# Designing a minibinder against a PIN family toxin

The target is a PIN family toxin component of a toxin-antitoxin system from Verrucomicrobiota.

Target sequence: MIPVVVDCNVVMAACGWRSEPYFCLVAMARRQVRAFITERIEEECRRVARRMEADRIFTRSPWPMLNWYLAACDRVQASPVGKRRSRDASDDEYLACALAAKADLVVSRDPDLLALEKPFGISIVTPRQLLSRLSFDG

Starting binder sequence: SLRERIKRLARENPEFAFLFFLLMEASQDGDEEAERRLLERIYEILGGDREFFRAFLEFFREMQQP

This is the structural model for those sequences.
């Protein structure tokens, strides 16, 4: 099982559409991936889902898939990583989570996060890149 | 807790773990026929334990809401 941290926006895409983010959750359900989360990341996921739902971005309820994801994640307590490494404070939380979980991968489509060069030895990969690794390792 | 029992069962039984994911998927899609079939299969995996199944069904319904 590959330990990962998943960017909230990847989770939202997985909950709304049958695309590469969704197939990352299928990999999680098949026990190919072990996703870790902090309380702050969970709160962010719920807040973003409510906002997207209120803005009618979803064509179907995100809650069954999101609640499955949140229940399936392993929880860790993370310490702040100090100075901001990205323009988005939630990006720092993903790195802190990965450090606490000893996960070497963060799954994201955020260009600002992807532009970082292996912060703390953590690789930032897209959903497609994660799925490609599972195909070659499987 | 109920969540811990379900999480433990998912770790111990890969078929249950994947059926649970498919159940959430069916619920999200509004596929009532698939939902029913998945619940029947889960009931069998639970050994026909009506008390645990009733608790699981309550949990499943909570999982459909914010």
């Amino acid at each position: 099982m590959i330990p990962v941290v998943v960017d909230c926006n990847v989770v939202m895409a997985a909950c709304g559409w049958r695309s590469e983010p969704y197939f990352c959750l299928v990999a999680m359900a098949r026990r190919q991936v072990r996703a870790f989360i902090t309380e702050r990341i969970e709160e962010e996921c719920r807040r973003v889902a409510r906002r997207m739902e209120a803005d009618r971005i979803f064509t179907r309820s995100p809650w069954p898939m999101l609640n499955w994801y949140l229940a399936a994640c392993d929880r860790v307590q993370a310490s702040p990583v100090g100075k901001r490494r990205s323009r988005d404070a939630s990006d720092d939380e993903y790195l802190a989570c990965a450090l606490a979980a000893k996960a070497d991968l963060v799954v994201s489509r955020d260009p600002d996060l992807l532009a970082l060069e292996k912060p703390f030895g953590i690789s930032i990969v897209t959903p497609r890149q994660l799925l490609s690794r599972l195909s070659f390792d499987g | 807790s109920l969540r811990e029992r379900i999480k433990r069962l998912a770790r111990e039984n890969p078929e249950f773990a994947f059926l649970f994911f498919l159940l959430m998927e069916a619920s999200q899609d509004g596929d009532e026929e698939a939902e029913r079939r998945l619940l029947e299969r889960i009931y069998e995996i639970l050994g026909g334990d009506r008390e645990f199944f009733r608790a699981f069904l309550e949990f499943f319904r909570e999982m459909q809401q914010p």

All structures and binding effects here are computational predictions, with no experimental measurements behind them.

## R to H at position 11, F to W at 20, M to Y at 24, Q to S at 64

The binder's R11 backbone hydrogen-bonds to target R31, while its Q64 only grazes the target. Its F20 and M24 rest against target W68, with M24 also touching P64.

The predicted interface after these mutations is far less stable, and no reliable pose emerges. Two larger aromatics may crowd W68, though any of the mutations could be responsible.

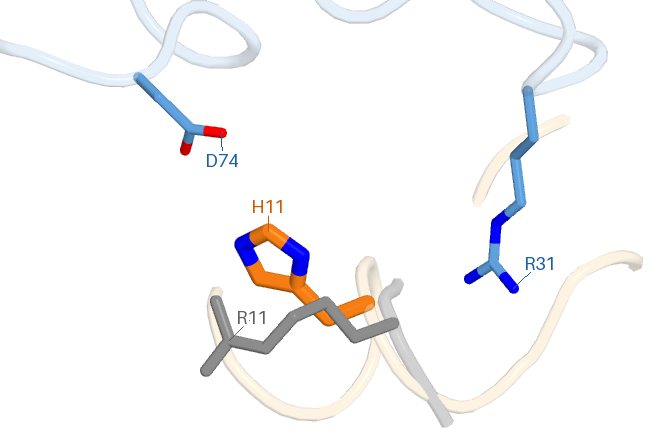
R to H at position 11, overlaid on the earlier pose near R31 and D74, with the old side chain gray, the new one orange and target residues blue. Throughout, dashed lines are the polar contacts of just the one model drawn; the text counts only contacts that most of the models share.

## R to K at position 11, E to R at 12, E to Q at 25, Q to Y at 28

Binder R11 bonds to target R31, and E12 has no steady partner. Binder E25 forms a salt bridge with target R18 and a hydrogen bond with Y22. Binder Q28 hydrogen-bonds to target R60 and the backbones of C15 and S61.

In this model, the mutations leave the binder much worse at binding. Y28 trades glutamine's hydrogen bonds for one to the target's G16 backbone, Q25 loses the salt bridge, and K11 sits near the like-charged target R34. Each could contribute.

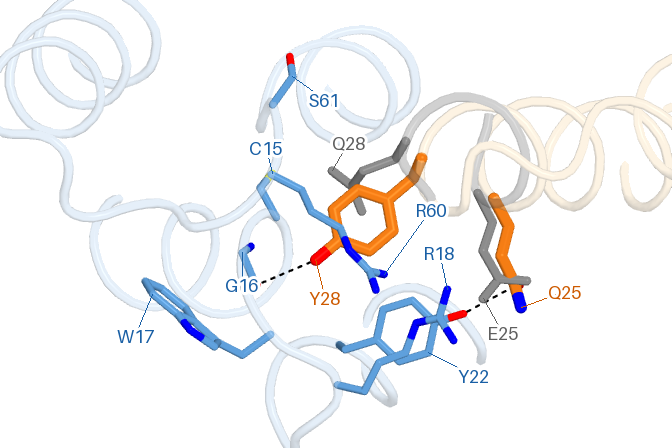
Q to Y at position 28 and E to Q at 25, with target C15, R18, Y22, R60 and S61.

## A to S at position 17, Y to H at 43

Binder A17 brushes target R31, and Y43 makes no lasting contact.

The model's output for this pair is improved binding, so it becomes the baseline. S17 hydrogen-bonds to the target's A29 backbone, while H43 stays out of contact. Serine's small hydroxyl is the likelier cause, although it is not tested alone.

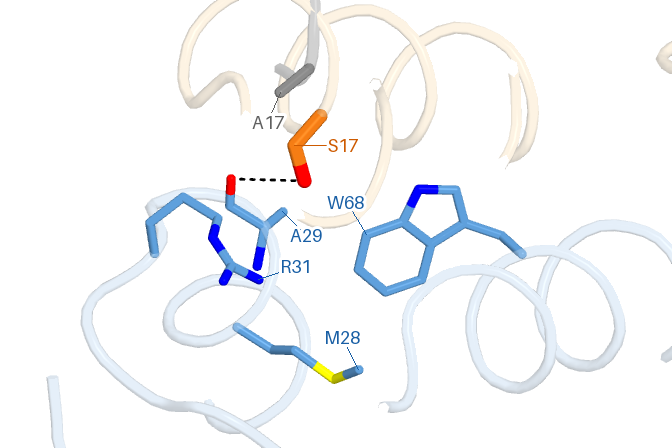
A to S at position 17, with target M28, A29, R31 and W68.

## Q to L at position 65

In the binder's terminal loop, Q65 hydrogen-bonds through its backbone to target N67.

Were the binder to take on leucine, predicted binding would barely change, so the baseline stays. L65 keeps the bond, which suggests the side chain matters little.

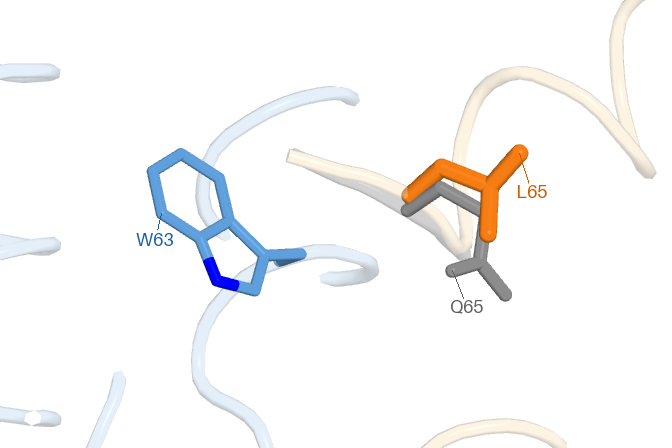
Q to L at position 65, beside target W63.

## M to D at position 63, Q to D at 65

Both binder residues make backbone hydrogen bonds to target N67, and M63 also lies against N67 and W68.

Consider the double aspartate, which is predicted to worsen binding greatly and yields no dependable pose. Since position 65 tolerates leucine, suspicion falls on replacing the greasy methionine with a charge beside W68, though D65 may contribute.

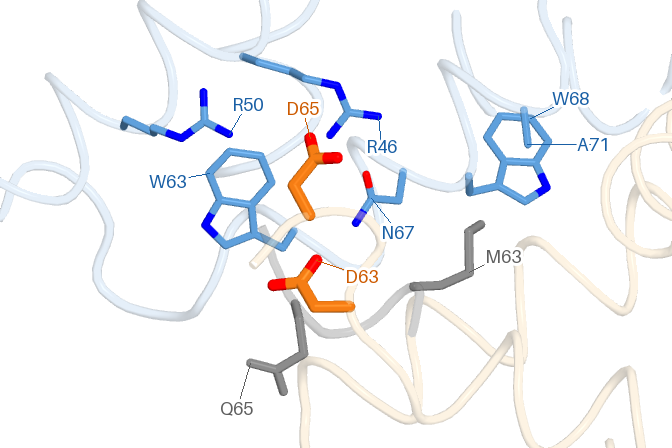
M to D at position 63 and Q to D at 65, overlaid on the earlier pose near target W63, N67 and W68.

## F to E at position 18

The binder's F18, in its second helix, leans on target A29 and R30.

Predicted binding by this variant surpasses the baseline's, and E18 is carried forward. It forms a salt bridge with target R30, so a complementary charge apparently suits this spot better than a ring. Elsewhere, binder R11 now touches target C73, and binder F59 touches A71.

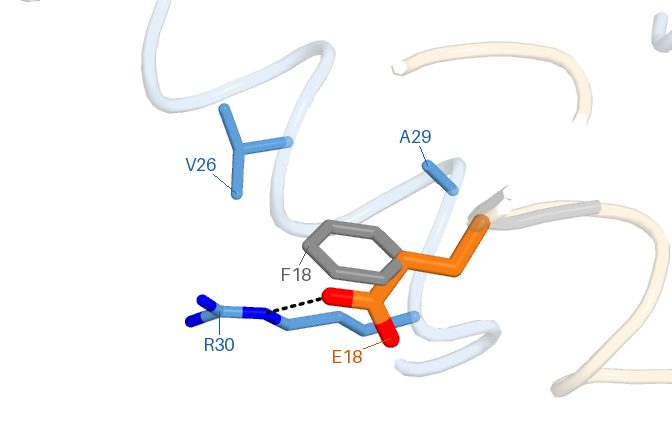
F to E at position 18, with target V26, A29 and R30.

## P to Q at position 14, E to Y at 25, Q to R at 64, P to I at 66

Binder P14 touches target R31, E25 pairs with R18 and Y22, Q64 skims the surface, and P66 rests on W63.

The modelled interface is much less stable, leaving the baseline unchanged. Y25 lies against target Y22 and M65 but loses both polar bonds, and binder R11 loses its packing against target A72, C73 and D74. These losses plausibly outweigh the new packing.

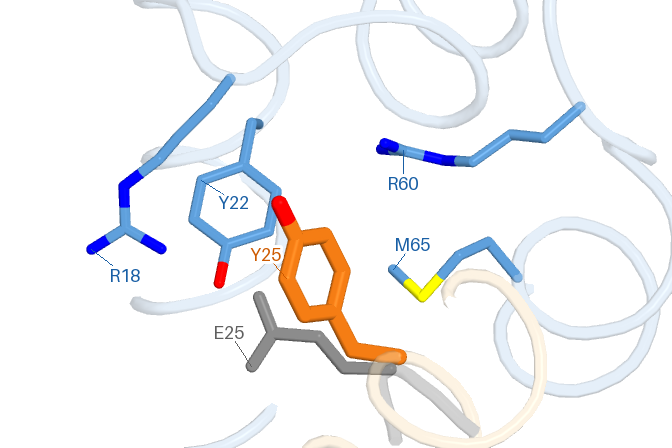
E to Y at position 25, with target R18, Y22, R60 and M65.

## F to W at position 21, D to Q at 29

Binder F21 nestles among target Y22, L25, V26, A29, M65 and W68. Binder D29 forms salt bridges with R18 and R60.

In this model, the pair appears to weaken binding. W21 keeps the same neighbours, but Q29 loses both bridges, and binder Q28 loses its bond to target C15. Either the lost charge or the bulkier ring could be the cause.

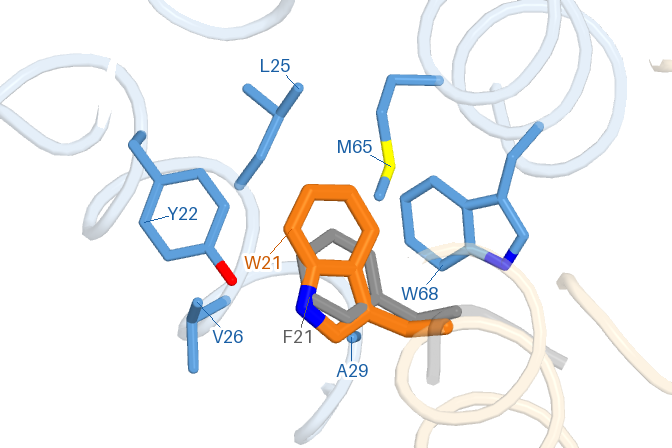
F to W at position 21, among target Y22, L25, V26, A29, M65 and W68.

## S to R at position 17, E to Q at 25

Binder S17 bonds to the target's A29 backbone and touches R31, while E25 engages R18 and Y22.

The model reports impaired binding. R17 bonds to the target's M28 backbone instead and lies against W68. Q25 keeps its bond to Y22 but loses the salt bridge. Both mutations make the binder more positive, which probably suits this arginine-rich surface poorly.

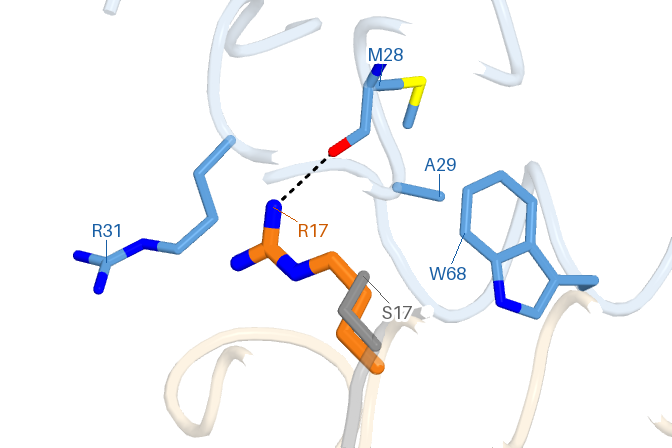
S to R at position 17, with target M28, A29, R31 and W68.

## F to Q at position 21, E to F at 25

Binder F21 fills the target's hydrophobic patch, and E25 bonds to R18 and Y22 at its edge.

Were the binder to adopt both, the predicted result would be a large loss of binding, with no trustworthy pose. The likely problem is reversed chemistry: a polar amide faces the oily patch, and a nonpolar ring faces a charge.

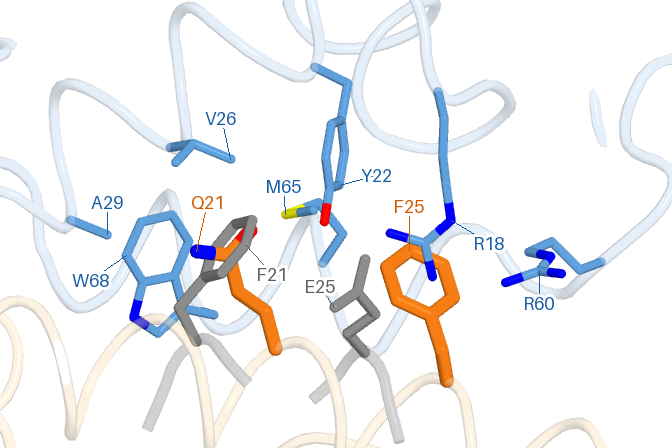
F to Q at position 21 and E to F at 25, with target R18, Y22, V26, M65 and W68.

## S to Q at position 17, R to E at 50

Binder S17 hydrogen-bonds to target A29, while binder R50 has no steady contact.

Consider this pair, which tends to leave predicted binding alone and is not kept. Q17 touches A29 without the hydrogen bond, and E50 finds no partner. A new salt bridge from binder K7 to target D74 may compensate.

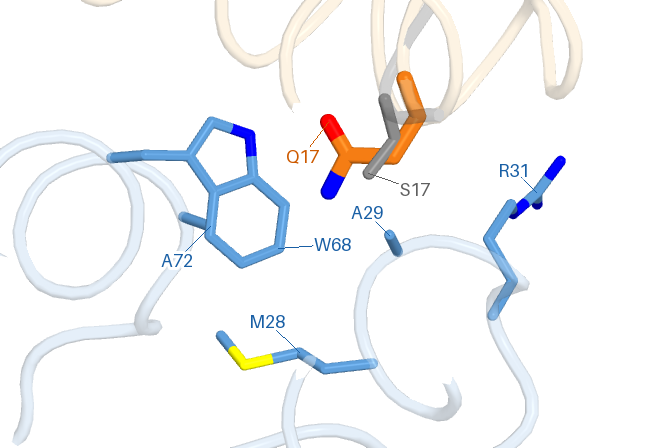
S to Q at position 17, with target A29, R31, W68 and A72.

## S to K at position 17, S to K at 27

Binder S17 sits by target A29 and R31, and S27 just grazes P64.

Predicted binding by this variant trails the baseline's by a wide margin. K17 shifts to target W68 and A72, and K27 finds no partner. Binder R11 loses its bond to R31 and its salt bridge with D74. A long, positive residue at 17 may disrupt this corner.

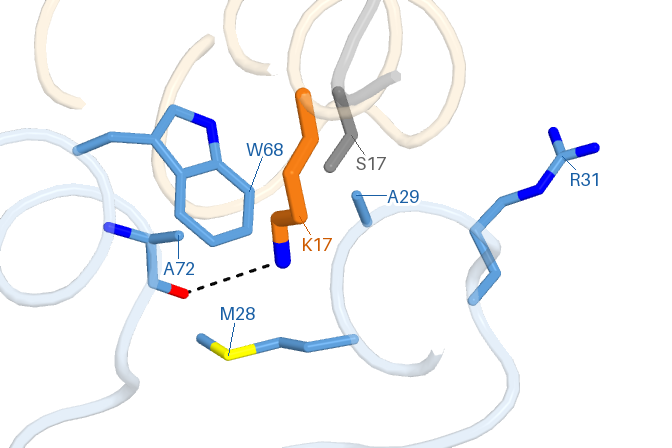
S to K at position 17, with target A29, R31, W68 and A72.

## A to V at position 10, N to D at 13, P to A at 14, F to L at 59

Binder A10 touches target A72, P14 touches R31, and F59 touches A71. Binder N13 has no steady partner.

The predicted interface is more stable, and this design becomes the baseline. V10 reaches target W68, A71 and A72, and the binder's S17 backbone gains a bond to W68. A14 still meets R31, while D13 and L59 make no lasting contact. Valine's broader hydrophobic packing is a plausible explanation, but no mutation is isolated.

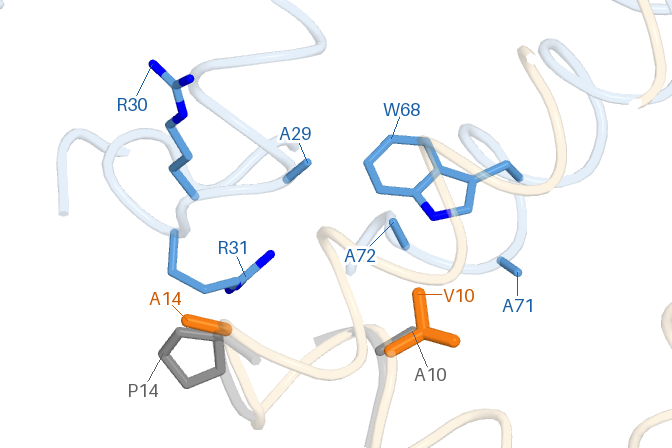
A to V at position 10 and P to A at 14, with target R31, W68, A71 and A72.

## S to R at position 17, F to L at 20, L to E at 22, M to A at 24

Binder S17 bonds to target A29 and W68, F20 and M24 cover W68, and L22 has no steady contact.

In this model, the mutations leave binding far weaker. R17 sits near the like-charged target R31, and binder R11 loses its bond there. L20 still touches W68, but A24 does not. Repulsion and thinner packing probably both contribute.

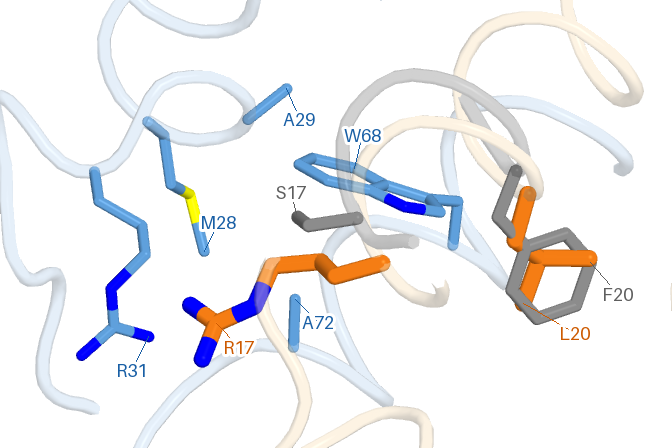
S to R at position 17 and F to L at 20, with target A29, R31, W68 and A72.

## E to Q at position 25, D to Y at 29

Binder E25 and D29 form salt bridges with target R18 and R60, respectively.

The model's output is essentially unaltered binding, so the baseline stands. Q25 keeps its bond to target Y22, while Y29 lies against both arginines and hydrogen-bonds to R60. These contacts may offset the lost bridges, so neither charge seems indispensable.

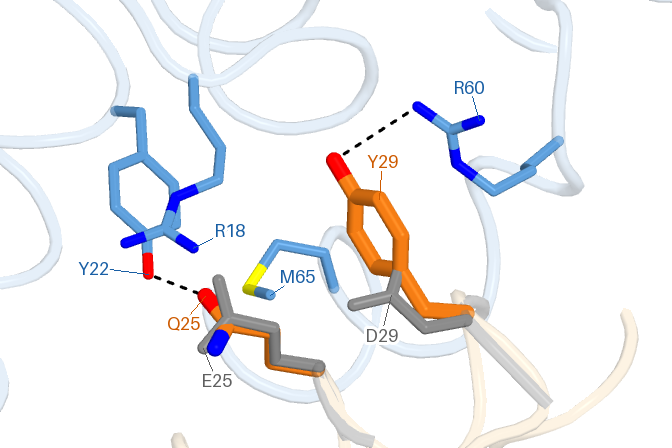
E to Q at position 25 and D to Y at 29, with target R18, Y22, R60 and M65.

## R to W at position 11, Q to L at 28

Binder R11 bonds to target R31 and forms a salt bridge with D74. Binder Q28 bonds to the backbones of target C15 and S61.

Were the binder to take on both, predicted binding would fall sharply. W11 keeps the R31 bond and settles against W68, A71 and A72, but loses the bridge. L28 retains its packing but cannot make glutamine's hydrogen bonds. Hydrophobic contact seems a poor substitute for these polar links.

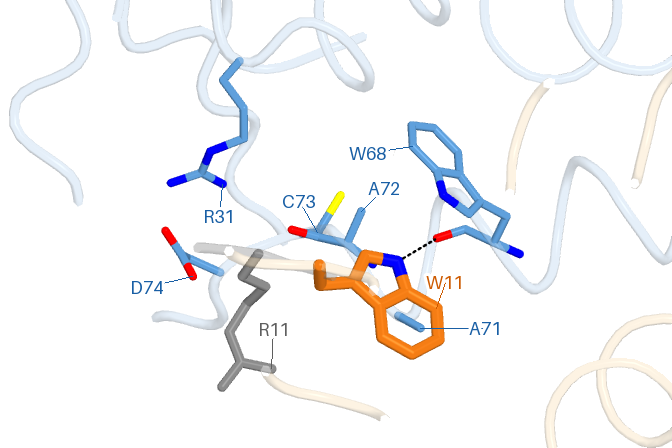
R to W at position 11, with target R31, W68, A71, A72 and D74.

## What this target wants from a binder

The best design carries V10, D13, A14, S17, E18, H43 and L59, and is predicted to bind far better than the starting one.

Final binder sequence: SLRERIKRLVREDAEFSELFFLLMEASQDGDEEAERRLLERIHEILGGDREFFRAFLELFREMQQP

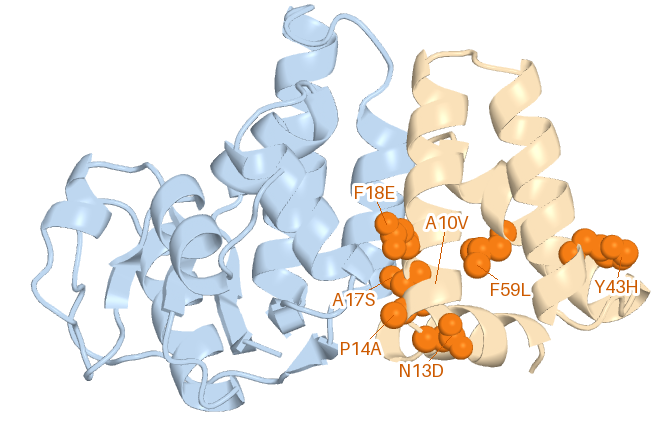
The final complex, with the target pale blue, the binder pale orange and side chains that differ from the start as orange spheres.

The predictions favor a hydrophobic centre, with binder F21 in the target's Y22, L25, V26, A29, M65 and W68 patch, and binder V10, F20, M24 and M63 around W68.

Around it they favor matched polar partners: binder E18 for target R30, R11 for D74, and small S17 and Q28 for the target backbone. Binder E25 and D29 suit target R18 and R60, although glutamine and tyrosine together serve about as well.

The predictions discourage positive residues at 17, polar or charged residues at 21 and 63, aromatics at 25, and loss of the glutamine at 28. Most of these lessons come from combined mutations, and only the gain from E18 is shown in isolation.